Editing an antibody against a DapH/DapD/GlmU-related protein

The starting design is an antibody Fv, a paired heavy and light variable domain, modelled against a DapH/DapD/GlmU-related protein from Erysipelotrichales. The target sequence may be just one domain of that protein. All structures and binding effects described here come from computation, and none was measured in a laboratory.

Target: MDFLKRAQGLEFAYPIVIEDDVWLGANVIVMPGITIGKGAVIGAGSIVTKNIPPYVVAYGNPCQVQKKLIEDKA

Starting design: VH: EVHLVESGGGLVQPGRSLRLSCAASGFTISGRDMHWVRQAPGKGLEWVSDIDGDDDDTGYADSVKGRFTVSRDNAKNSLYLQMNSLRGEDTAIYYCAKFVFSLMPELTSEDGVWGQGTTVTVSS VL: DIQMTQSPILLSASVGDRVTITCRASQSIFKFLNWYQQRTNGSPRLLIYAGSRLYSGVPSRFSGSGSGTDFTLTINSLQPDDEADYYCQQLLYTGQYTFGAGTRLEIK

Modelled complex:
Amino acid sequence: MDFLKRAQGLEFAYPIVIEDDVWLGANVIVMPGITIGKGAVIGAGSIVTKNIPPYVVAYGNPCQVQKKLIEDKA
Amino acid sequence: EVHLVESGGGLVQPGRSLRLSCAASGFTISGRDMHWVRQAPGKGLEWVSDIDGDDDDTGYADSVKGRFTVSRDNAKNSLYLQMNSLRGEDTAIYYCAKFVFSLMPELTSEDGVWGQGTTVTVSS
Amino acid sequence: DIQMTQSPILLSASVGDRVTITCRASQSIFKFLNWYQQRTNGSPRLLIYAGSRLYSGVPSRFSGSGSGTDFTLTINSLQPDDEADYYCQQLLYTGQYTFGAGTRLEIK
Repeated sequence: MDFLKRAQGLEFAYPIVIEDDVWLGANVIVMPGITIGKGAVIGAGSIVTKNIPPYVVAYGNPCQVQKKLIEDKA
Repeated sequence: EVHLVESGGGLVQPGRSLRLSCAASGFTISGRDMHWVRQAPGKGLEWVSDIDGDDDDTGYADSVKGRFTVSRDNAKNSLYLQMNSLRGEDTAIYYCAKFVFSLMPELTSEDGVWGQGTTVTVSS
Repeated sequence: DIQMTQSPILLSASVGDRVTITCRASQSIFKFLNWYQQRTNGSPRLLIYAGSRLYSGVPSRFSGSGSGTDFTLTINSLQPDDEADYYCQQLLYTGQYTFGAGTRLEIK
């Protein structure tokens, strides 16, 4: 009983949030408590251990932001 | 009109160095992702290097890593490729380019522009 | 590293033909694929970006399709000036920016 309560408590404490228009490659692993921002593109096989900002390409283990999809143009 | 013009190519001996330049006009390279691509005689296109528009972080193909250095001079609106320890397999036409890296339909005039290339020949 | 497999390597066709060139990625690149044309002694010219979007100034007889791993460049009503080498390029894996090996299109 106590083990199941602790497992359920951990589950409730650490939600995963995938915002709109996110593209996930195959075999992406997302750690508990992570938010992947709107429009992010996550490469296949990535291990997402930190929140991902919106509108970026990110990949790797650990998953790191590689490039913005929207440039600040003058 | 937008142009990229490469220069600095030539004939050099193996082991020597060469610096390529890419002069941009019609847009500013500051804040832009810029790339070098090469093409050996009779061969396909090979990505060489880039410089990130946000933080000037640089990337290199494994074949040139440790030998080539990309940089930019925003005051001269120019991209550079310093090529050290040149080898025969570095013989190619070298292009600078701004890739289209967007899923959005709206582009600016500099998106997708390539230069005419500068030829590097590494030969004894 | 991502592999970009382009086929055919050589294509021979006649003016007015419809031709297709394919590009296959070893893992999904979503729609991060560009197509280029390179005429003899010319620099690369962007034709299609984002898998299917026509670049400004490119004739509408060029079209691109596909997403994920399988992509196609189609040339409808082939013209003599279409004789060139064609390359795909993936742009998802930014440390590689891998090009396909190319397709030579010859006009009979």

Numbering runs sequentially along each chain and follows no antibody scheme. Residues marked heavy or light belong to the binder.

The light chain lies across a largely nonpolar patch that includes target W23, V41, V57, Y59 and L69. The heavy chain meets a charged stretch, where heavy D33, D54 and K98 form salt bridges with target K67, K68 and E71, respectively. Each variant is made from the best design so far and compared with it.

What does light T94→Q + G95→L do? Both CDR-L3 residues hydrogen-bond to target Y59 through their backbones, and light T94 also rests against target K67.

Prediction: Computed binding goes down sharply, and the edits are dropped. The model cannot place the variant reliably. Larger side chains may crowd a loop that needs to approach the target closely.

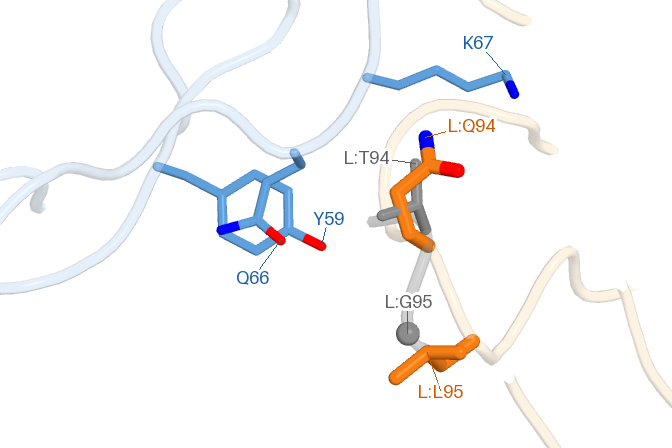
Light T94→Q + G95→L near target Y59, Q66 and K67, with old side chains gray, new ones orange and target residues blue. Here and below, any dashes link polar atoms that lie close in one sampled model; some don't hold up in repeat predictions, and the text doesn't count them.

How does light F30→L + Y93→W fare? Light F30, in CDR-L1, covers target W23, L24, G25 and V41, while light Y93, in CDR-L3, leans on target Y59.

Prediction: The calculation strongly disfavors the pair, which is discarded. No dependable binding arrangement emerges. Leucine may cover too little surface, or tryptophan may need too much room.

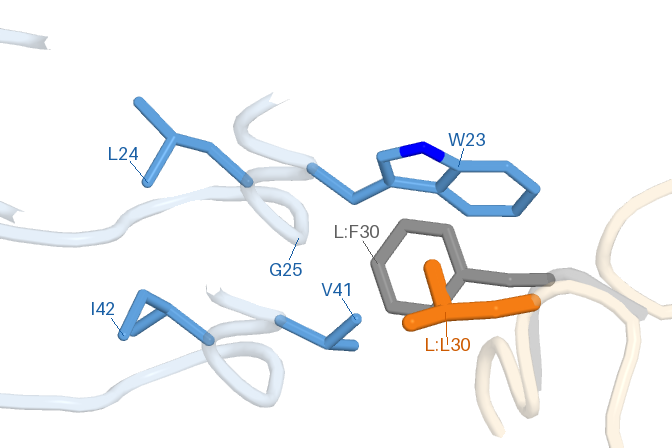
Light F30→L laid onto the earlier design's pose, near target W23, G25 and V41.

What follows from heavy D33→E + light F32→Y? Heavy D33, in CDR-H1, pairs with target K67 but sits near the like charge of target E71. Light F32, in CDR-L1, touches target V41, V57 and L69.

Prediction: This variant is predicted to bind far worse, so the starting design stays. Its placement is uncertain. Though both edits look conservative, a longer acid could strain the salt bridge, and a hydroxyl could be costly among nonpolar neighbors.

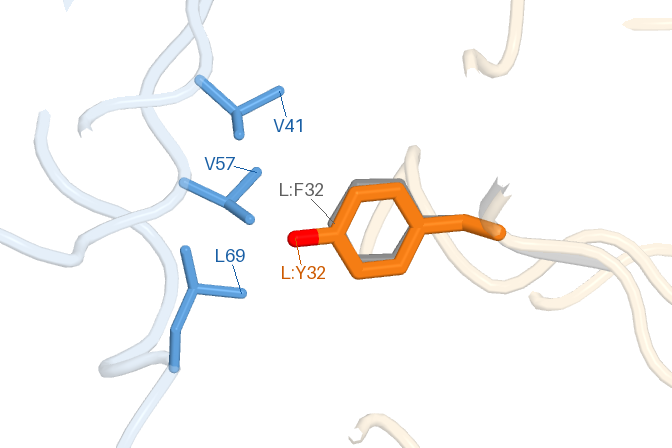
Light F32→Y laid onto the earlier design's pose, near target V41, V57 and L69.

What about heavy M104→H + light L92→F? Heavy M104, in CDR-H3, has no lasting target contact, and light L92, in CDR-L3, touches target V57.

Prediction: The modelled interface improves, and both edits are carried forward. Heavy H104 reaches target Y55, while light F92 spreads over target V41, G43, V57 and Y59. A flat ring plausibly suits the surface left open by a glycine, though either edit could supply the gain.

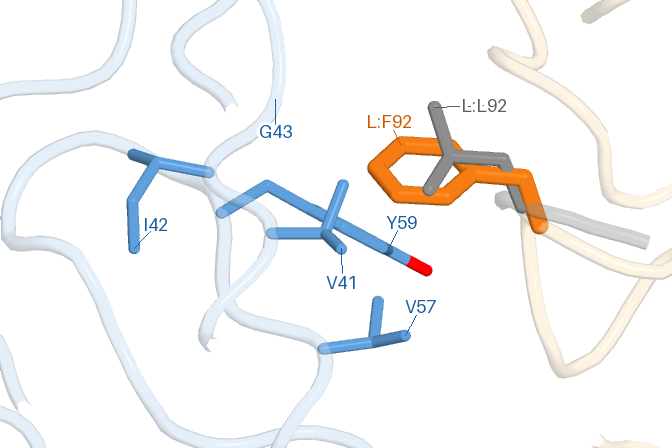
Light L92→F beside target V41, G43, V57 and Y59.

How does heavy F101→Y + light F30→M compare? Heavy F101, in CDR-H3, contacts target V57, K67 and L69. Light F30 now spans target W23, L24, G25, V41 and G43.

Prediction: The variant is inferior by the score and is set aside. Heavy Y101 retains only target K67, and light M30 only target W23 and V41. The shrinking of nonpolar contact at both positions is the likely cost.

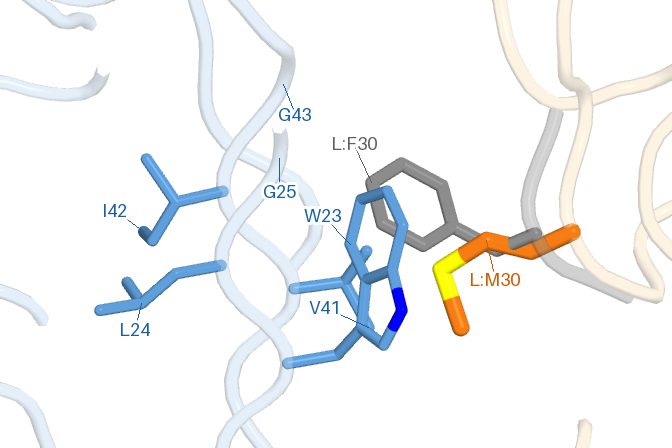
Light F30→M beside target W23, L24, G25, V41 and G43.

What happens with heavy D33→Y + light L91→T? Heavy D33 still forms its salt bridge with target K67, and light L91, in CDR-L3, has no regular partner on the target.

Prediction: Computed binding goes up, and this becomes the best design so far. Heavy Y33 lies against target K67 and hydrogen-bonds to the backbone of target K68. The light T91 backbone bonds to target K67, and heavy S102 to the backbone of target L69. Together these bonds may outweigh losing the salt bridge and heavy F101's contact with target V57.

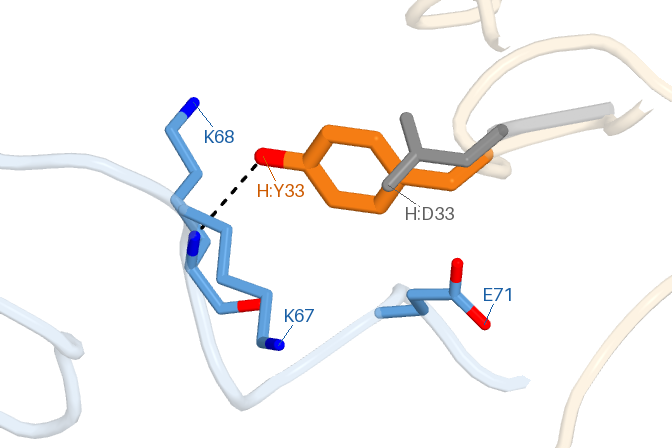
Heavy D33→Y near target K67, K68 and E71.

What comes of heavy L103→M + light F92→P? Heavy L103, in CDR-H3, makes no consistent contact at this stage, whereas light F92 covers target V41, G43, V57 and Y59.

Prediction: The variant is predicted to bind much worse and is not kept. The model finds no trustworthy pose. Proline is the likelier cause, since it removes a broad aromatic face and constrains the backbone.

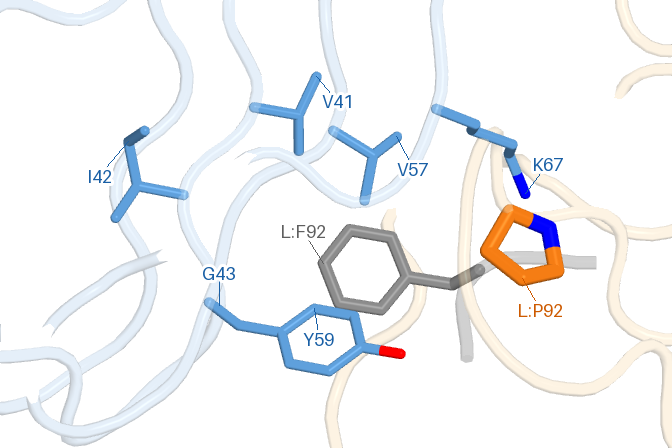
Light F92→P laid onto the earlier design's pose, near target V41, G43, V57 and Y59.

What is the effect of heavy L107→E + T108→Y in CDR-H3? Heavy L107 sits against target Y55 and I70. Heavy T108 touches target I70 and hydrogen-bonds to the backbone of target E71.

Prediction: The modelled interface deteriorates, and neither edit stays. Heavy E107 keeps only target I70, and heavy Y108 loses steady contact, although heavy F101 now meets target E71. A charge probably suits this nonpolar spot poorly, and tyrosine seems unable to reproduce threonine's short hydrogen bond.

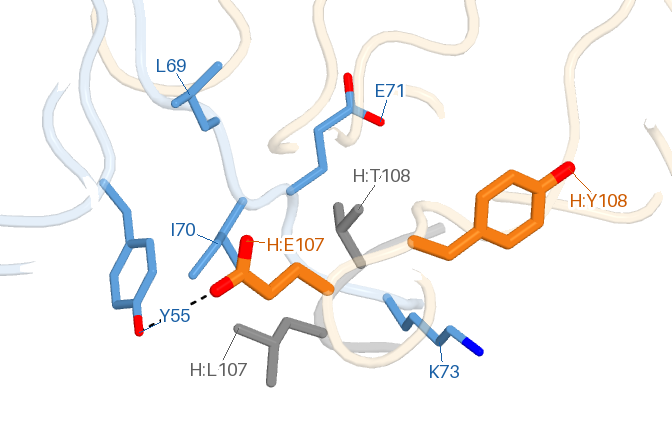
Heavy L107→E + T108→Y near target Y55, I70 and E71.

Where does heavy S109→R + light G95→S lead? Heavy S109, in CDR-H3, only grazes target E71 and K73, and light G95 now only brushes target Y59.

Prediction: The calculation favors this pair, and both edits are kept. Heavy R109 makes a backbone-to-backbone hydrogen bond with target D72, while light S95 remains marginal. Arginine may also suit the acidic surroundings, though no salt bridge appears. The gain comes despite heavy S102 losing its bond and heavy E110 approaching the like charge of target E71.

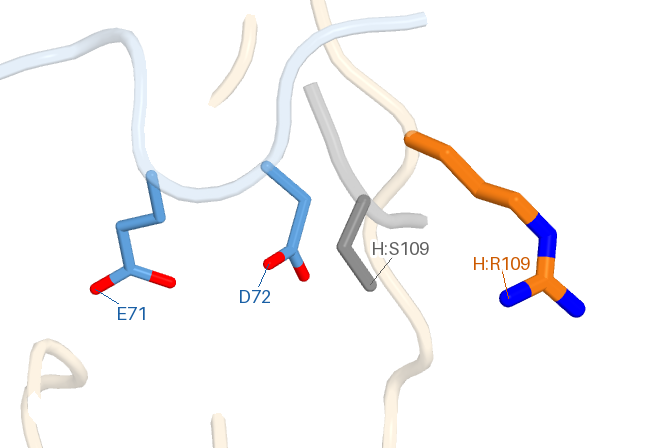
Heavy S109→R near target E71 and D72.

How does heavy G31→S + E106→R turn out? Heavy G31, in CDR-H1, lies at the fringe of target E71, and heavy E106, in CDR-H3, at the fringe of target A74.

Prediction: Computed binding goes down, so the edits are left behind. Heavy S31 stays peripheral and heavy R106 finds no partner. Elsewhere, heavy L107 leaves target Y55 and I70, and heavy R32 leaves target E71, which acidic heavy D111 now approaches. The damage appears indirect, perhaps through shifted loops.

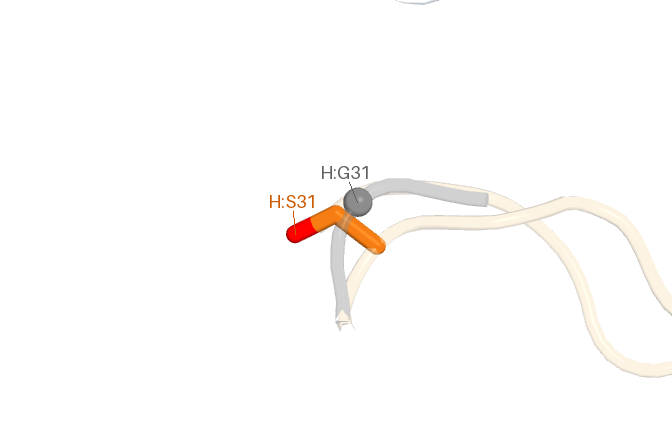
Heavy G31→S, with no target residue close enough to be drawn.

What does heavy L103→F + light T94→G change? Heavy L103 now skims target V41. Light T94 rests on target K67 and bonds to target Y59 through its backbone.

Prediction: The variant is far inferior by the score and is dropped. Heavy F103 reaches target W23 and L69, and heavy R32 gains a salt bridge with target E71. Light G94 keeps the backbone bond but loses target K67, which the light F92 backbone now engages. These contacts do not explain so large a fall, though glycine may loosen CDR-L3.

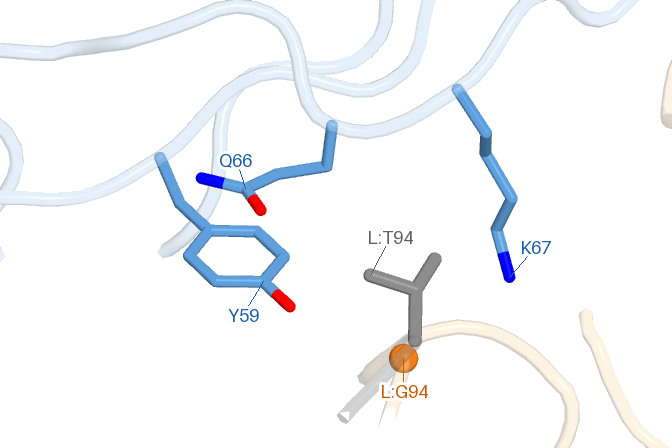
Light T94→G near target Y59, Q66 and K67.

What results from heavy E110→I + light I29→V? Heavy E110, in CDR-H3, sits near the negative charge of target E71. Light I29, in CDR-L1, makes no sustained target contact.

Prediction: This variant is predicted to bind better and becomes the best design so far. Neither new residue holds a steady contact, but the like-charge pairing disappears and heavy S102 regains its bond to the backbone of target L69. Relief of repulsion is a plausible reason, although the light edit may also contribute.

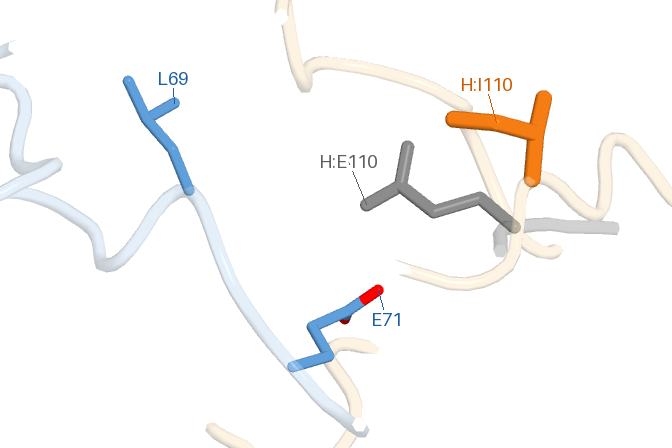
Heavy E110→I near target L69 and E71.

How does light F32→V + Y93→V perform? Light F32 lies on target V41, V57 and L69, and light Y93 on target Y59.

Prediction: The modelled interface deteriorates badly, and both rings are retained. Light V32 loses its hold, and light V93 scarcely reaches target Y59 and K67. Valine is probably too short at these sites. New contacts from heavy R109 to target D72 and light T94 to target Q66 do not compensate.

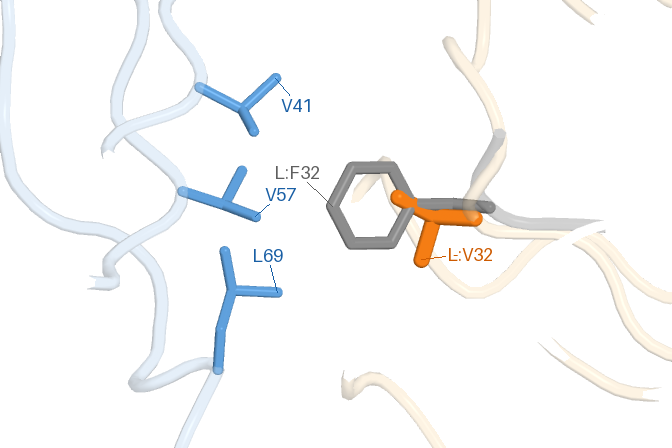
Light F32→V near target V41, V57 and L69.

What happens under heavy L107→G + light T91→V? Heavy L107 contacts target Y55 and I70, and the light T91 backbone bonds to target K67.

Prediction: The pair is disfavored by the calculation and discarded. Light V91 preserves its bond, but heavy G107 makes only glancing contact. Heavy H104 leaves target Y55, heavy S102 loses its bond, and heavy D111 nears target E71. Although heavy R32 gains a bond to the backbone of target A74, removing leucine probably unsettles CDR-H3.

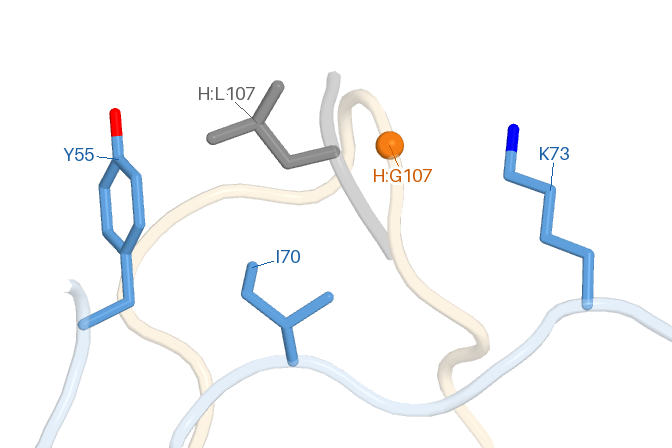
Heavy L107→G near target Y55, I70 and K73.

What do heavy G31→R + light F92→Y bring? Heavy G31 hardly meets target E71, while light F92 lies over target V41, G43, V57 and Y59.

Prediction: Computed binding goes down, and the edits are not adopted. Yet heavy R31 forms a salt bridge with target D72. Light Y92 keeps the packing, bonds to the backbones of target V41, G43 and A58, and engages target K67 through its own backbone. The contacts leave the decline unexplained. Burying a hydroxyl or replacing a flexible glycine may carry a hidden cost.

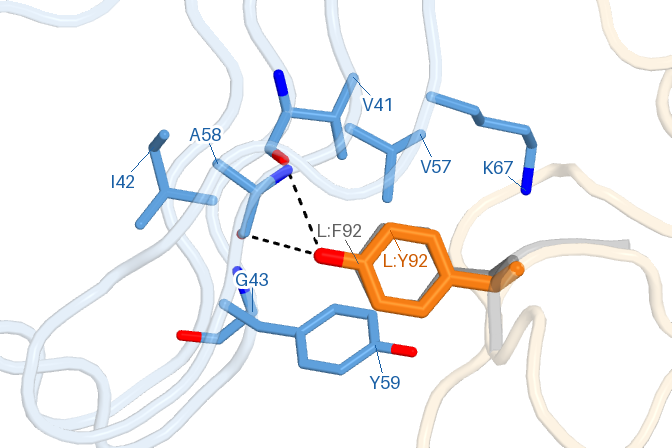
Light F92→Y beside target V41, G43, V57, A58 and Y59.

How does heavy Y33→G + L107→I compare? Heavy Y33 rests on target K67, bonds to the backbone of target K68, and bonds through its own backbone to target E71. Heavy L107 touches target Y55 and I70.

Prediction: The variant is predicted to bind worse and is set aside. Heavy G33 keeps only the bond to target E71. Heavy I107 retains leucine's partners and adds a backbone bond with target A74, while heavy D54 and R109 gain packing on target K68 and D72. Losing the tyrosine therefore looks the likelier cause.

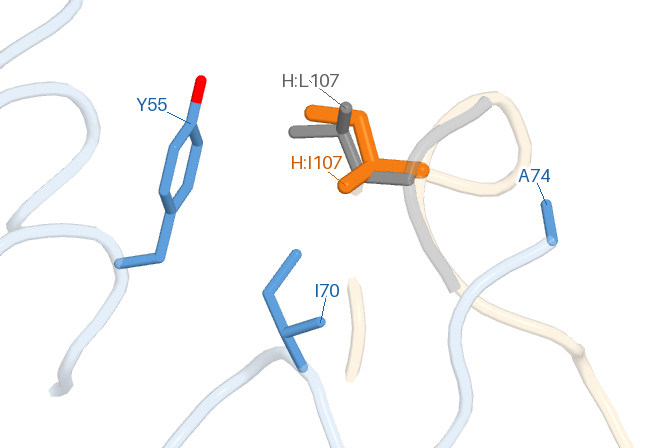
Heavy L107→I near target Y55, I70 and A74.

What about light F30→P + F32→L? Light F30 covers target W23, G25, V41 and G43, and light F32 covers target V41, V57 and L69.

Prediction: By the score this variant is inferior, so it is dropped. Light P30 keeps only target W23 and V41, light L32 keeps only target L69, and light K31 slips off target W23. The smaller side chains apparently cannot span the patch as the rings do.

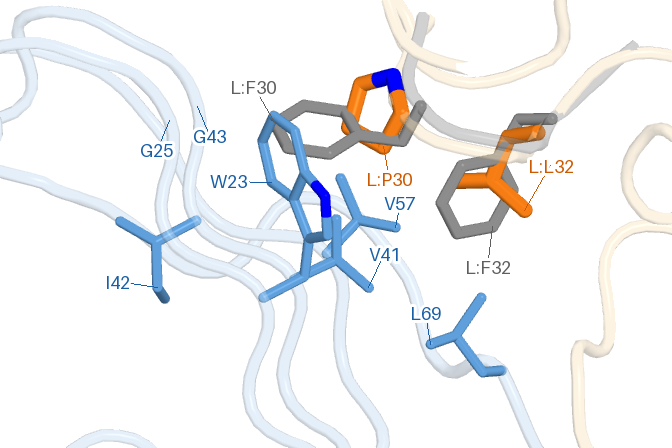
Light F30→P + F32→L near target W23, G25, V41, G43, V57 and L69.

What follows from heavy L107→Y + light F30→L? Heavy L107 sits on target Y55 and I70, and light F30 on target W23, G25, V41 and G43.

Prediction: The calculation strongly disfavors the variant, and it is not kept. Heavy Y107 preserves both contacts, but light L30 touches only target W23. This points toward the lost phenylalanine, consistent with the earlier variants at that position, though none changes it alone.

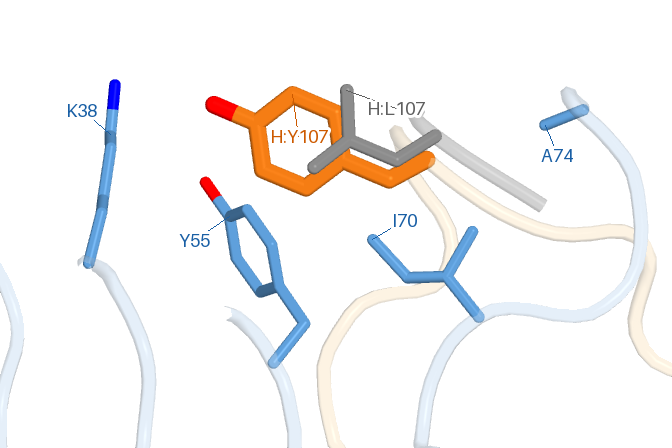
Heavy L107→Y near target K38, Y55, I70 and A74.

The best design overall carries heavy D33→Y + M104→H + S109→R + E110→I and light I29→V + L91→T + L92→F + G95→S. It is predicted to bind far better than the starting design, and its interface is modelled with confidence.

Final design: VH: EVHLVESGGGLVQPGRSLRLSCAASGFTISGRYMHWVRQAPGKGLEWVSDIDGDDDDTGYADSVKGRFTVSRDNAKNSLYLQMNSLRGEDTAIYYCAKFVFSLHPELTRIDGVWGQGTTVTVSS VL: DIQMTQSPILLSASVGDRVTITCRASQSVFKFLNWYQQRTNGSPRLLIYAGSRLYSGVPSRFSGSGSGTDFTLTINSLQPDDEADYYCQQTFYTSQYTFGAGTRLEIK

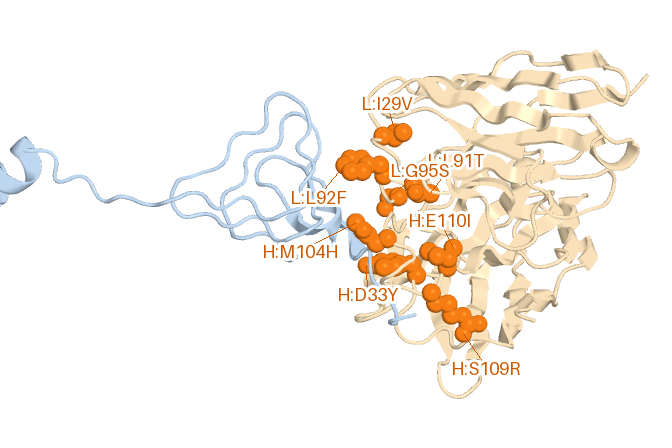
The whole final complex, with the target pale blue, the binder pale orange and side chains that differ from the start shown as orange spheres.

Because edits come in pairs, lessons about single positions remain inferences. On the light chain, the predictions favor phenylalanine at 30, 32 and 92, covering the patch around target W23, V41, G43, V57 and L69. They also favor light Y93 against target Y59, light T94 beside target Y59 and K67, and a small residue at light 95.

On the heavy chain, they favor Y33 and F101 against target K67, with salt bridges from heavy D54 to target K68 and heavy K98 to target E71. Heavy H104 and a nonpolar residue such as leucine at heavy 107 suit the area around target Y55 and I70. Small hydroxyl side chains at heavy S102 and T108 reach the backbone of target L69 and E71.

The predictions argue against shrinking the light-chain rings, adding hydroxyls to the interface phenylalanines, stripping the side chain from heavy 33, heavy 107 or light 94, and placing extra negative charge near target E71. They favor broad aromatic coverage and hydrogen bonds to the target's backbone, while showing that an added contact does not always raise computed binding.